The starting design was an antibody Fv modeled against the chemotaxis protein CheW from Actinomycetota. All structures and binding effects described here were computed, and none was tested by experiment. Numbering is sequential along each chain.

Target: MVSASRRKADLTVARVGQLHIGFRLEAVQEVLMGTSITPVPLADPGCAGLINVRGEIMSVVDLAARLDVEPQPEDGKPPSQVIVRTSRGLVAVTVDRVNDVVHAPAEAHEEVQAQTAEFFSGAYALAGRLVLVLDIDRVVWGNIRDAAA

Starting design: VH: EVQLQESGPSLVKPSQTLSLTCSVTGDSIDFGSWSWIRKFPGNKLEYMGYINLIGQTSYHPSLKSRISITRDTSKNQYYLQLNSVTTEDTATYYCASRRRFVWGAGTTVTVSS VL: DIVLTQSPATLSVTPGDSVSLSCRASQSVTYYLHWYQQKSHESPRLLIKYVNYLQSGIPSRFSGSGSGTDFTLSINSVETEDFGMYFCQQSFTQPSTFGGGTKLEIK

Folding the sequences together gives this model.
């Protein structure tokens, strides 16, 4: 049996709390730092607000809250927003820091456990760390198991 | 509905290891983060730590040398071990779902000779 | 550690009064601020998460406001069932911390 998930990947790697999150490079439009977010008082807890990028208004998703991890902000550094293309348009995803772009070889691929496959489409063991490849549509638009509660 | 229940000894002698179990029903511990929190006499609350969805732990710095949080996803349980307890570890211990903000009923542990 | 200072320590009121409970953080916690109620012999119950998201089953007389370092829990027209302890919690940076609590008691 050959899994389609056992392939190389180009990833933008970001840190969210203790997690290393990979965004597939083809889905990333740009990375912003220090951008002001306009709060939305009645927003979903996983939505940090709105952002205006050159006239385009989009939602900002708080990825730490969405994945239920504690953010680990760095002193004196604002968080970053990764602007991602989703099936329903552009969304900004807040992360603690964007690190680098990596070219993950197929042999670094690891299967995600079934209980986490809902949120991640793959994983790569790179340089002593596990990079979890985000399933953007499921995390941004999907109904995470207790989000409706 | 999610429910959490702590179990373990109510009395532990100084220098021993405190071991508690949290049994979870109504939700799976393989997603989200799962915490231990304690309340001291005098109503001071301390967030001891948690275990996240991929099994990584985060501990209060003052406890890091003697705390361990582990889980068994097949039993839907997670555990607290606190080594080398003293009378200052006497508290009510709670397990809690971080994402659902739901706490167990709590179990009071007295550390005394 | 981020210190959360709750004030007042004790608030004595008559049912029907409206009250505000303060939680002040020693540094910004953005919107990662939550409010709990704890009655005698019970575990804490979440009232509000992320500053102002009132939880299902909590009466609408409870509301939250604030941002950054200054946060308020408001109770409009206190009822006898509201007496007890109130705690704030920040979950922005490790370690997560709690305030010292405000005791709401009958006058």
């Amino acid at each position: 049996m050959v899994s389609a998930s056992r392939r190389k990947a180009d990833l933008t790697v970001a840190r969210v709390g203790q997690l290393h999150i990979g965004f597939r490079l083809e889905a990333v439009q740009e990375v912003l730092m220090g951008t002001s977010i306009t709060p939305v008082p009645l927003a979903d807890p996983g939505c940090a607000g709105l952002i205006n990028v050159r006239g385009e208004i989009m939602s900002v998703v708080d990825l730490a809250a969405r994945l239920d991890v504690e953010p680990q902000p760095e002193d004196g550094k604002p968080p970053s927003q990764v602007i991602v293309r989703t099936s329903r348009g552009l969304v900004a995803v807040t992360v603690d820091r964007v690190n680098d772009v990596v070219h993950a070889p197929a042999e670094a691929h690891e299967e995600v456990q079934a209980q986490t496959a809902e949120f991640f489409s793959g994983a790569y063991a790179l340089a002593g760390r596990l990079v979890l490849v985000l399933d953007i549509d499921r995390v941004v638009w999907g109904n995470i198991r207790d989000a409706a509660a | 509905e999610v429910q959490l229940q702590e179990s373990g000894p109510s009395l532990v002698k100084p220098s021993q290891t405190l071991s508690l179990t949290c049994s979870v029903t109504g939700d799976s511990i393989d997603f989200g983060s799962w915490s231990w929190i304690r309340k001291f006499p005098g109503n001071k609350l301390e967030y001891m730590g948690y275990i996240n969805l991929i099994g990584q732990t985060s501990y209060h710095p003052s406890l890091k040398s003697r705390i361990s949080i582990t889980r068994d996803t097949s039993k839907n349980q997670y555990y607290l071990q606190l080594n080398s307890v003293t009378t200052e570890d006497t508290a009510t211990y709670y397990c809690a779902s971080r994402r659902r903000f739901v706490w167990g009923a709590g179990t009071t542990v007295t550390v005394s000779s | 550690d981020i210190v959360l200072t709750q004030s007042p320590a004790t608030l004595s009121v008559t049912p029907g009064d409206s009250v505000s409970l303060s939680c002040r953080a020693s540094q910004s916690v953005t919107y990662y601020l939550h409010w709990y109620q704890q009655k005698s012999h019970e575990s804490p119950r979440l009232l509000i998460k992320y500053v102002n998201y009132l939880q299902s089953g909590i009466p609408s007389r409870f509301s939250g406001s604030g941002s950054g370092t200054d946060f308020t829990l408001s109770i409009n027209s206190v009822e006898t069932e509201d007496f007890g302890m109130y705690f704030c919690q920040q979950s922005f940076t490790q370690p997560s911390t709690f305030g010292g609590g405000t005791k709401l008691e009958i006058k």

Heavy-chain CDR-H3 sat against the target loop spanning D68 to E70, while heavy-chain F31 rested on target F119 and I144. Light-chain Y31 and Y32 hydrogen-bonded to target D62, and other light-chain aromatics covered target P45, P71 and P73.

## Design 1: CDR-L1 and CDR-L3

Under light-chain Y31W/F92A, the predicted interface became weaker. Tryptophan still met target A48 but lost the hydrogen bond to D62, and alanine only grazed target P71 and P73. Either loss may have outweighed the new hydrogen bonds to target E70 and Q72.

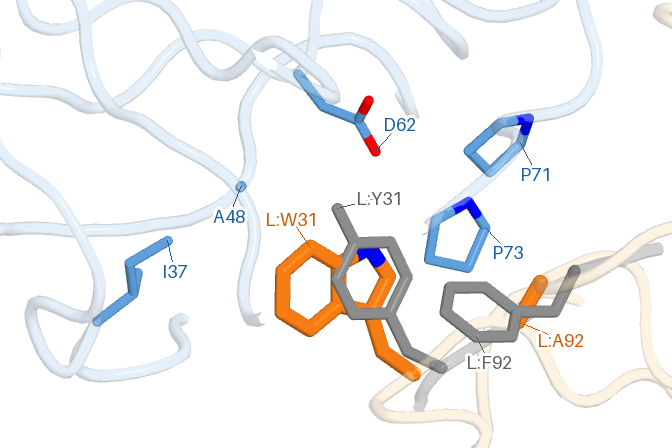
Light-chain Y31W/F92A with target A48, D62, P71 and P73, showing old side chains in gray, new ones in orange and target residues in blue. The close-ups each come from a single predicted structure, whose polar contacts are dashed; the text follows the consensus of the predictions, so the two can differ.

## Design 2: CDR-H1

Heavy-chain S28V/G32S compromised the predicted affinity. S32 added a hydrogen bond to target D68, and V28 made no lasting contact. Neighboring heavy-chain F31 lost its contact with target F119, which may have cost more than the new bond supplied.

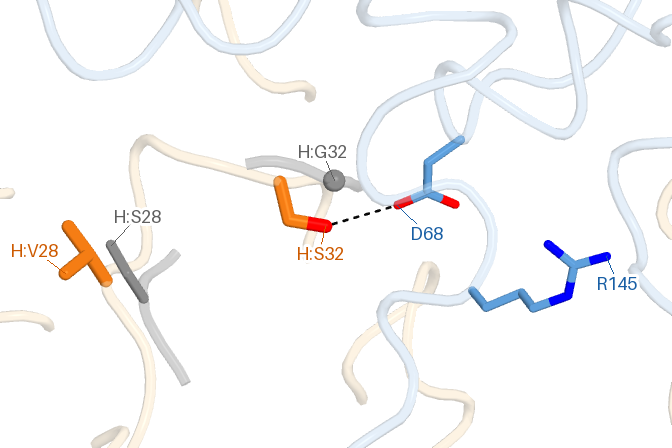
Heavy-chain S28V/G32S with target D68 and R145.

## Design 3: A tyrosine hydroxyl

After light-chain Y31F, the binder showed a large loss in predicted affinity and could not be placed reliably. Only the hydroxyl donating to target D62 had been removed, suggesting that this bond was an anchor. The contacts did not explain why design 1, which also lacked it, suffered less.

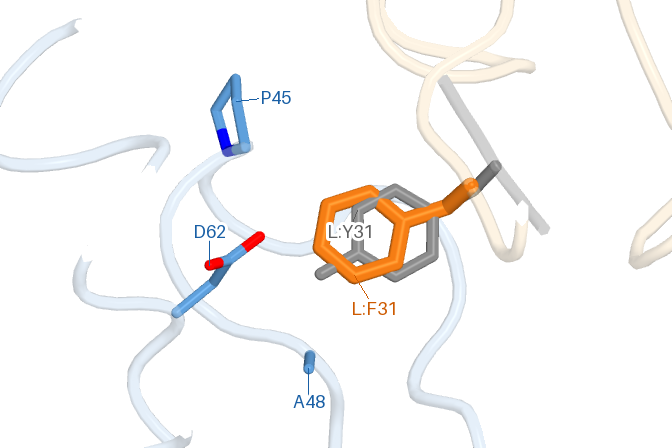
Light-chain Y31F with target P45, A48 and D62.

## Design 4: CDR-H3 and CDR-L2

Here heavy-chain R98K with light-chain Y53V raised predicted binding. Arginine had formed a salt bridge with target D68 and bonded to its backbone; lysine paired with target E70 instead, keeping a positive charge beside the acidic loop. Valine retained target A43 but released P45. Elsewhere, heavy-chain Y50 gained a bond to the target E70 backbone, and heavy-chain R99 lost its salt bridge to target D146. Neither mutation could be credited alone, and both entered the parent sequence.

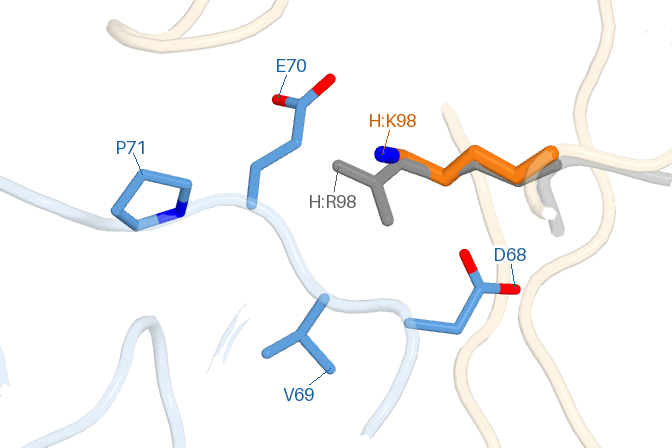
Heavy-chain R98K with target D68, V69, E70 and P71.

## Design 5: Two CDR-H1 serines

The heavy-chain S28F/S33A variant fell far below the parent sequence in modeled binding, with no dependable placement. S28 had only brushed target R145, whereas S33 had hydrogen-bonded to target D68 through both backbone and side chain. Losing that hydroxyl was a plausible cause, though the bulky F28 could have contributed.

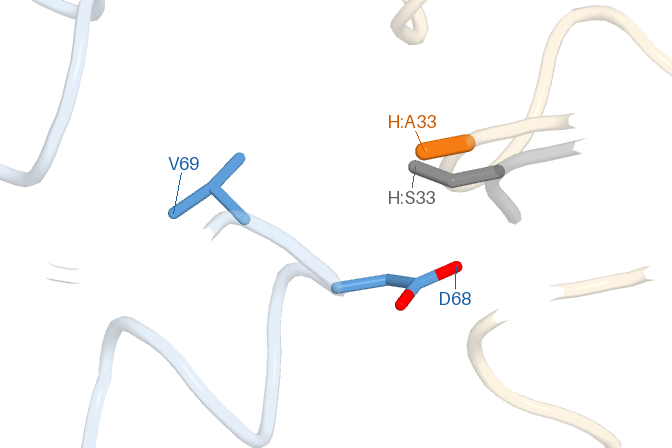
Heavy-chain S33A with target D68 and V69.

## Design 6: The CDR-H2 leucine

Heavy-chain L53F was predicted to weaken binding. Leucine had rested against target F119, while phenylalanine reached L19, T116 and F120. Heavy-chain I54 lost target L132, and heavy-chain Y50 lost its bond to target E70, suggesting that the ring gained contacts at its neighbors' expense.

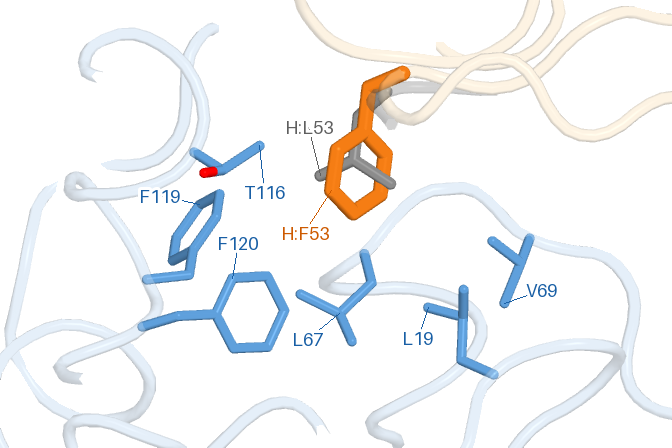
Heavy-chain L53F with target L19, T116, F119 and F120.

## Design 7: The base of CDR-H2

With heavy-chain Y50V, the modeled interface grew stronger. Tyrosine had lain against target E70 and bonded to its backbone; valine hardly reached it. Heavy-chain Y47 now hydrogen-bonded to target E70, heavy-chain Q56 bonded to the target Q18 backbone, and heavy-chain S33 settled against target D68, although heavy-chain K98 lost its E70 salt bridge. Removing bulk apparently let the surrounding residues fit better, and V50 joined the parent sequence.

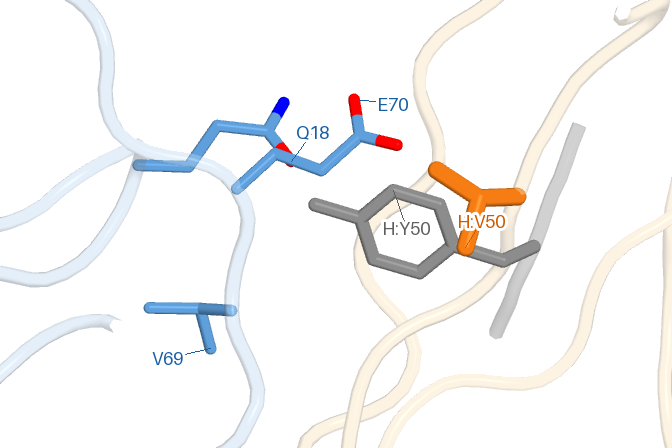
Heavy-chain Y50V with target Q18, V69 and E70.

## Design 8: CDR-H1 and CDR-H2

Heavy-chain F31R/L53F gave a predicted affinity that was roughly conserved. R31 traded contacts with target F119, I144 and R145 for a salt bridge to E118. F53 lay against target L19 and F120, where leucine had been making only glancing contacts. These gains may have offset the loss of F31, but the parent sequence was retained.

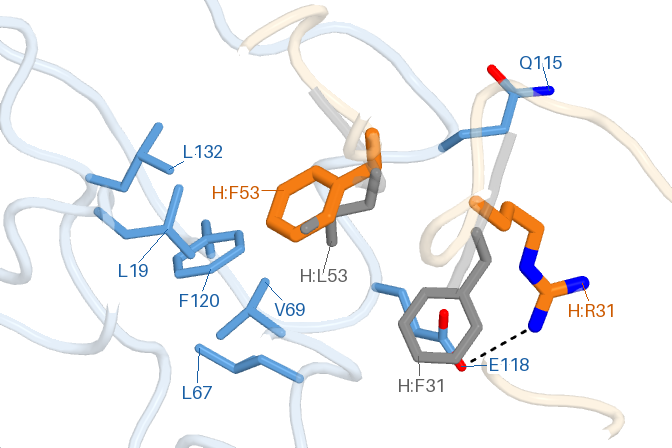
Heavy-chain F31R/L53F with target L19, E118 and F120.

## Design 9: The edge of CDR-H1

After heavy-chain S28A, the binder showed near parity with the parent sequence in computed affinity. Both residues merely skimmed target R145, so the hydroxyl seemed dispensable. The mutation was not kept.

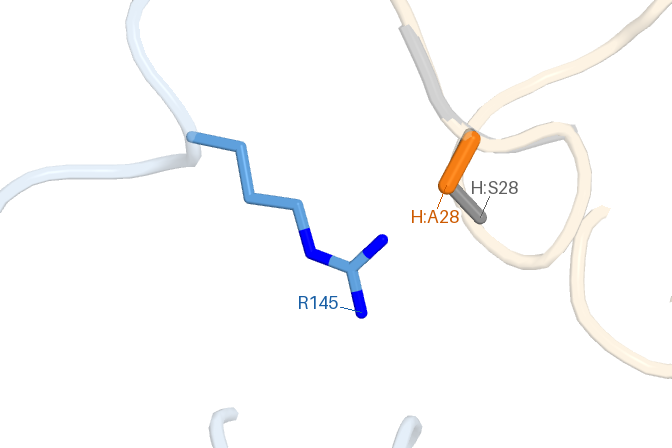
Heavy-chain S28A with target R145.

## Design 10: CDR-H2 and CDR-L3

Heavy-chain I54V with light-chain F92Y raised predicted binding. The shorter valine eased away from target L19, and adjacent heavy-chain L53 regained target F119. Tyrosine covered target P71 and P73, where phenylalanine had been holding only P73. Aromatic faces suit proline rings, but either mutation could have produced the gain, and both entered the parent sequence.

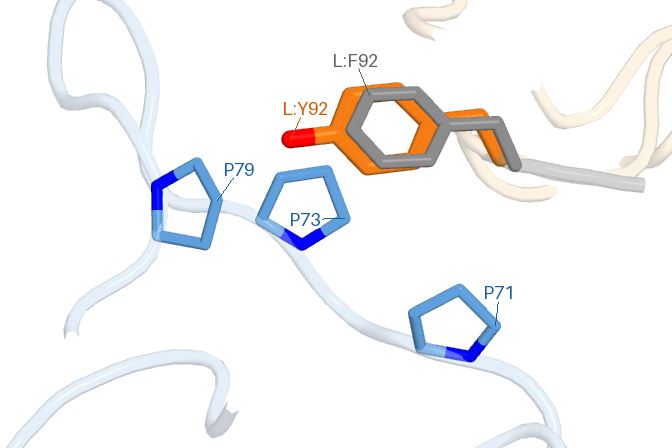
Light-chain F92Y with target P71, P73 and P79.

## Design 11: Adjacent CDR-H1 positions

The heavy-chain F31T/G32P variant greatly underperformed the parent sequence in modeled binding. Threonine held none of phenylalanine's contacts with target L67, F119, I144 and R145. Proline pressed against target D68, but may have constrained a loop where glycine allowed freedom. Light-chain K49 also lost a salt bridge to target D44.

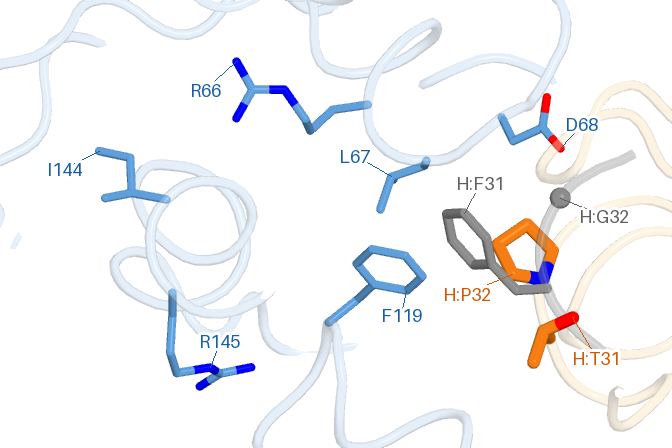
Heavy-chain F31T/G32P with target L67, D68, F119, I144 and R145.

## Design 12: Larger side chains

Heavy-chain T57Q with light-chain Y92W was predicted to leave binding about unchanged. Position 57 bonded to target Q18 through its backbone, which glutamine preserved. Tryptophan extended the proline contacts to target P79, while heavy-chain Q56 lost its bond to target Q18, perhaps canceling any benefit. Neither mutation was kept.

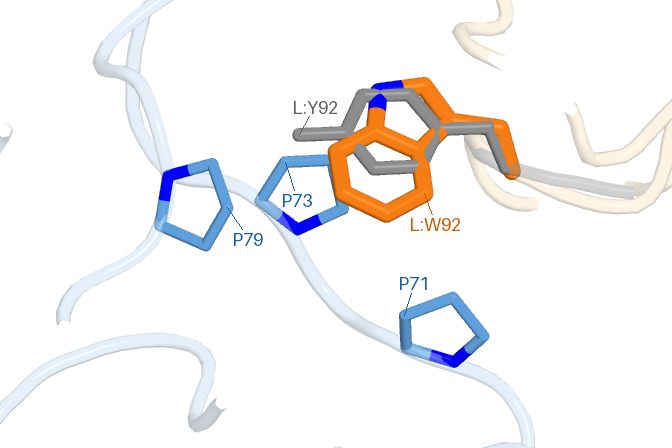
Light-chain Y92W with target P71, P73 and P79.

## Design 13: Small hydroxyl side chains

Under heavy-chain F31S with light-chain S91T, the predicted interface weakened. S31 abandoned the largely hydrophobic target patch, while light-chain position 91 remained marginal near target P71. As in design 11, a small polar residue probably could not replace the ring, lacking even arginine's compensating salt bridge.

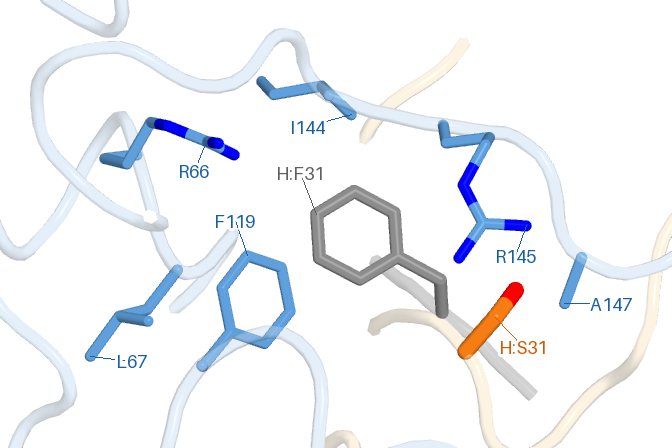
Heavy-chain F31S with target L67, F119, I144 and R145.

## Design 14: An aspartate and a tryptophan

Heavy-chain S33D with light-chain Y92W severely compromised the predicted affinity, and no trustworthy binding mode emerged. Because W92 had been tolerated in design 12, suspicion fell on D33. It replaced a serine bonded to target D68 with a negative charge likely to repel that residue.

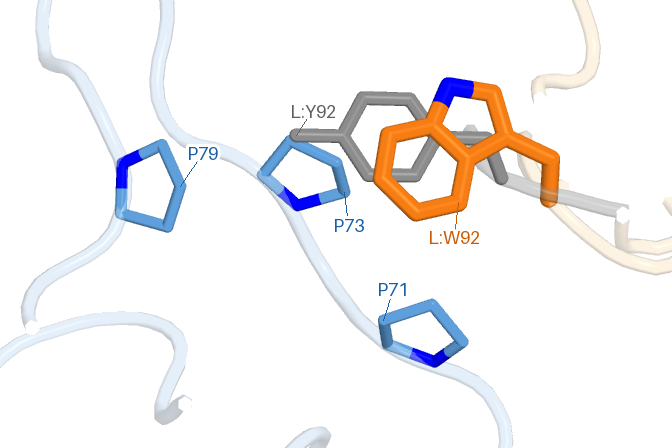
Light-chain Y92W with target P71, P73 and P79.

## Design 15: CDR-H2 and CDR-L2

After heavy-chain N52I with light-chain V53T, the binder showed a steep loss in predicted affinity. Isoleucine pressed against target L19 and V69, which asparagine had only brushed, but heavy-chain L53 lost target F119 and heavy-chain T57 lost its bond to target Q18. The more polar light-chain T53 gave up valine's contact with target A43. Crowding in CDR-H2 and the lost nonpolar contact may both have mattered.

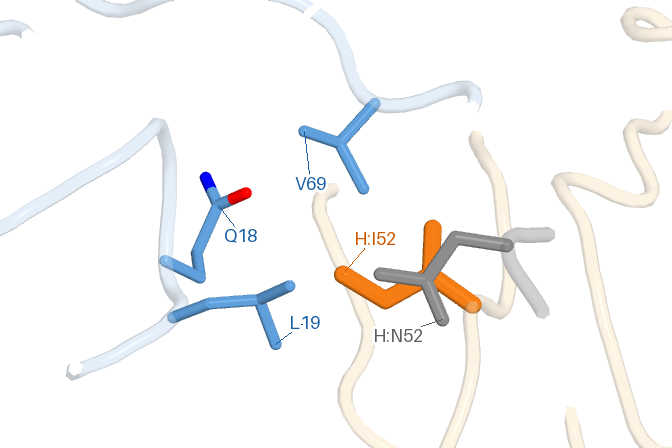
Heavy-chain N52I with target Q18, L19 and V69.

## Design 16: CDR-H2 and CDR-L1

Here heavy-chain V50R with light-chain Y32I sharply lowered predicted binding and left the placement uncertain. Isoleucine could supply neither tyrosine's hydrogen bond to target D62 nor its aromatic face against P71. Arginine, though complementary to target E70 in charge, restored bulk where trimming had helped. The two effects could not be separated.

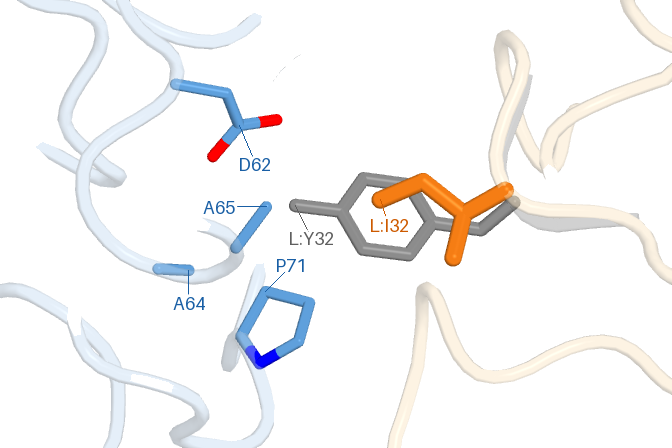
Light-chain Y32I laid onto the earlier design's pose, with target D62, A64, A65 and P71.

## Design 17: A glycine in CDR-H2

The heavy-chain L53G variant fell far short of the parent sequence in modeled binding, and its position on the target was unresolved. Glycine removed the contact with target F119 and probably loosened the loop. Together with the phenylalanine variants, this suggested that a medium-sized hydrophobic residue fitted well here.

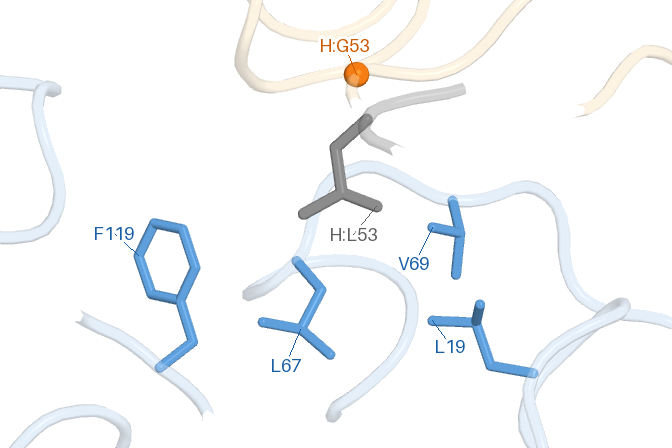
Heavy-chain L53G laid onto the earlier design's pose, with target L19, L67, V69 and F119.

## What the predictions favored

The best sequence was design 10, carrying heavy-chain Y50V/I54V/R98K and light-chain Y53V/F92Y. Its predicted binding was far better than that of the starting design, and its interface was modeled with confidence.

Final design: VH: EVQLQESGPSLVKPSQTLSLTCSVTGDSIDFGSWSWIRKFPGNKLEYMGVINLVGQTSYHPSLKSRISITRDTSKNQYYLQLNSVTTEDTATYYCASKRRFVWGAGTTVTVSS VL: DIVLTQSPATLSVTPGDSVSLSCRASQSVTYYLHWYQQKSHESPRLLIKYVNVLQSGIPSRFSGSGSGTDFTLSINSVETEDFGMYFCQQSYTQPSTFGGGTKLEIK

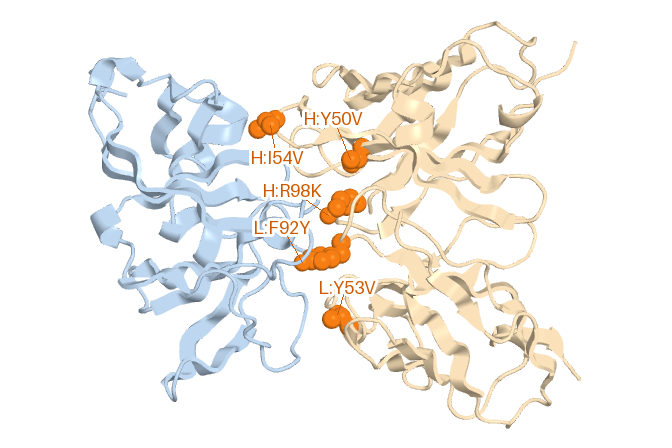
The final complex, with the target in pale blue, the binder in pale orange and side chains that differ from the start as orange spheres.

The predictions favored hydrogen-bond donors and positive charge facing the target's acidic residues: light-chain Y31 and Y32 at D62, heavy-chain S33 and K98 at D68, and heavy-chain Y47 at E70. The hydrophobic patch around target F119 suited heavy-chain F31 and L53, while target P71 and P73 suited an aromatic at light-chain position 92. A compact valine was preferred at heavy-chain position 50, and valines at heavy-chain 54 and light-chain 53 appeared in improved pairs.

The models argued against removing the light-chain Y31 hydroxyl or stripping the side chain from heavy-chain L53. Less certainly, because the mutations came in pairs, they disfavored an acid beside target D68, small polar residues at heavy-chain position 31, and added bulk at heavy-chain positions 50 and 52.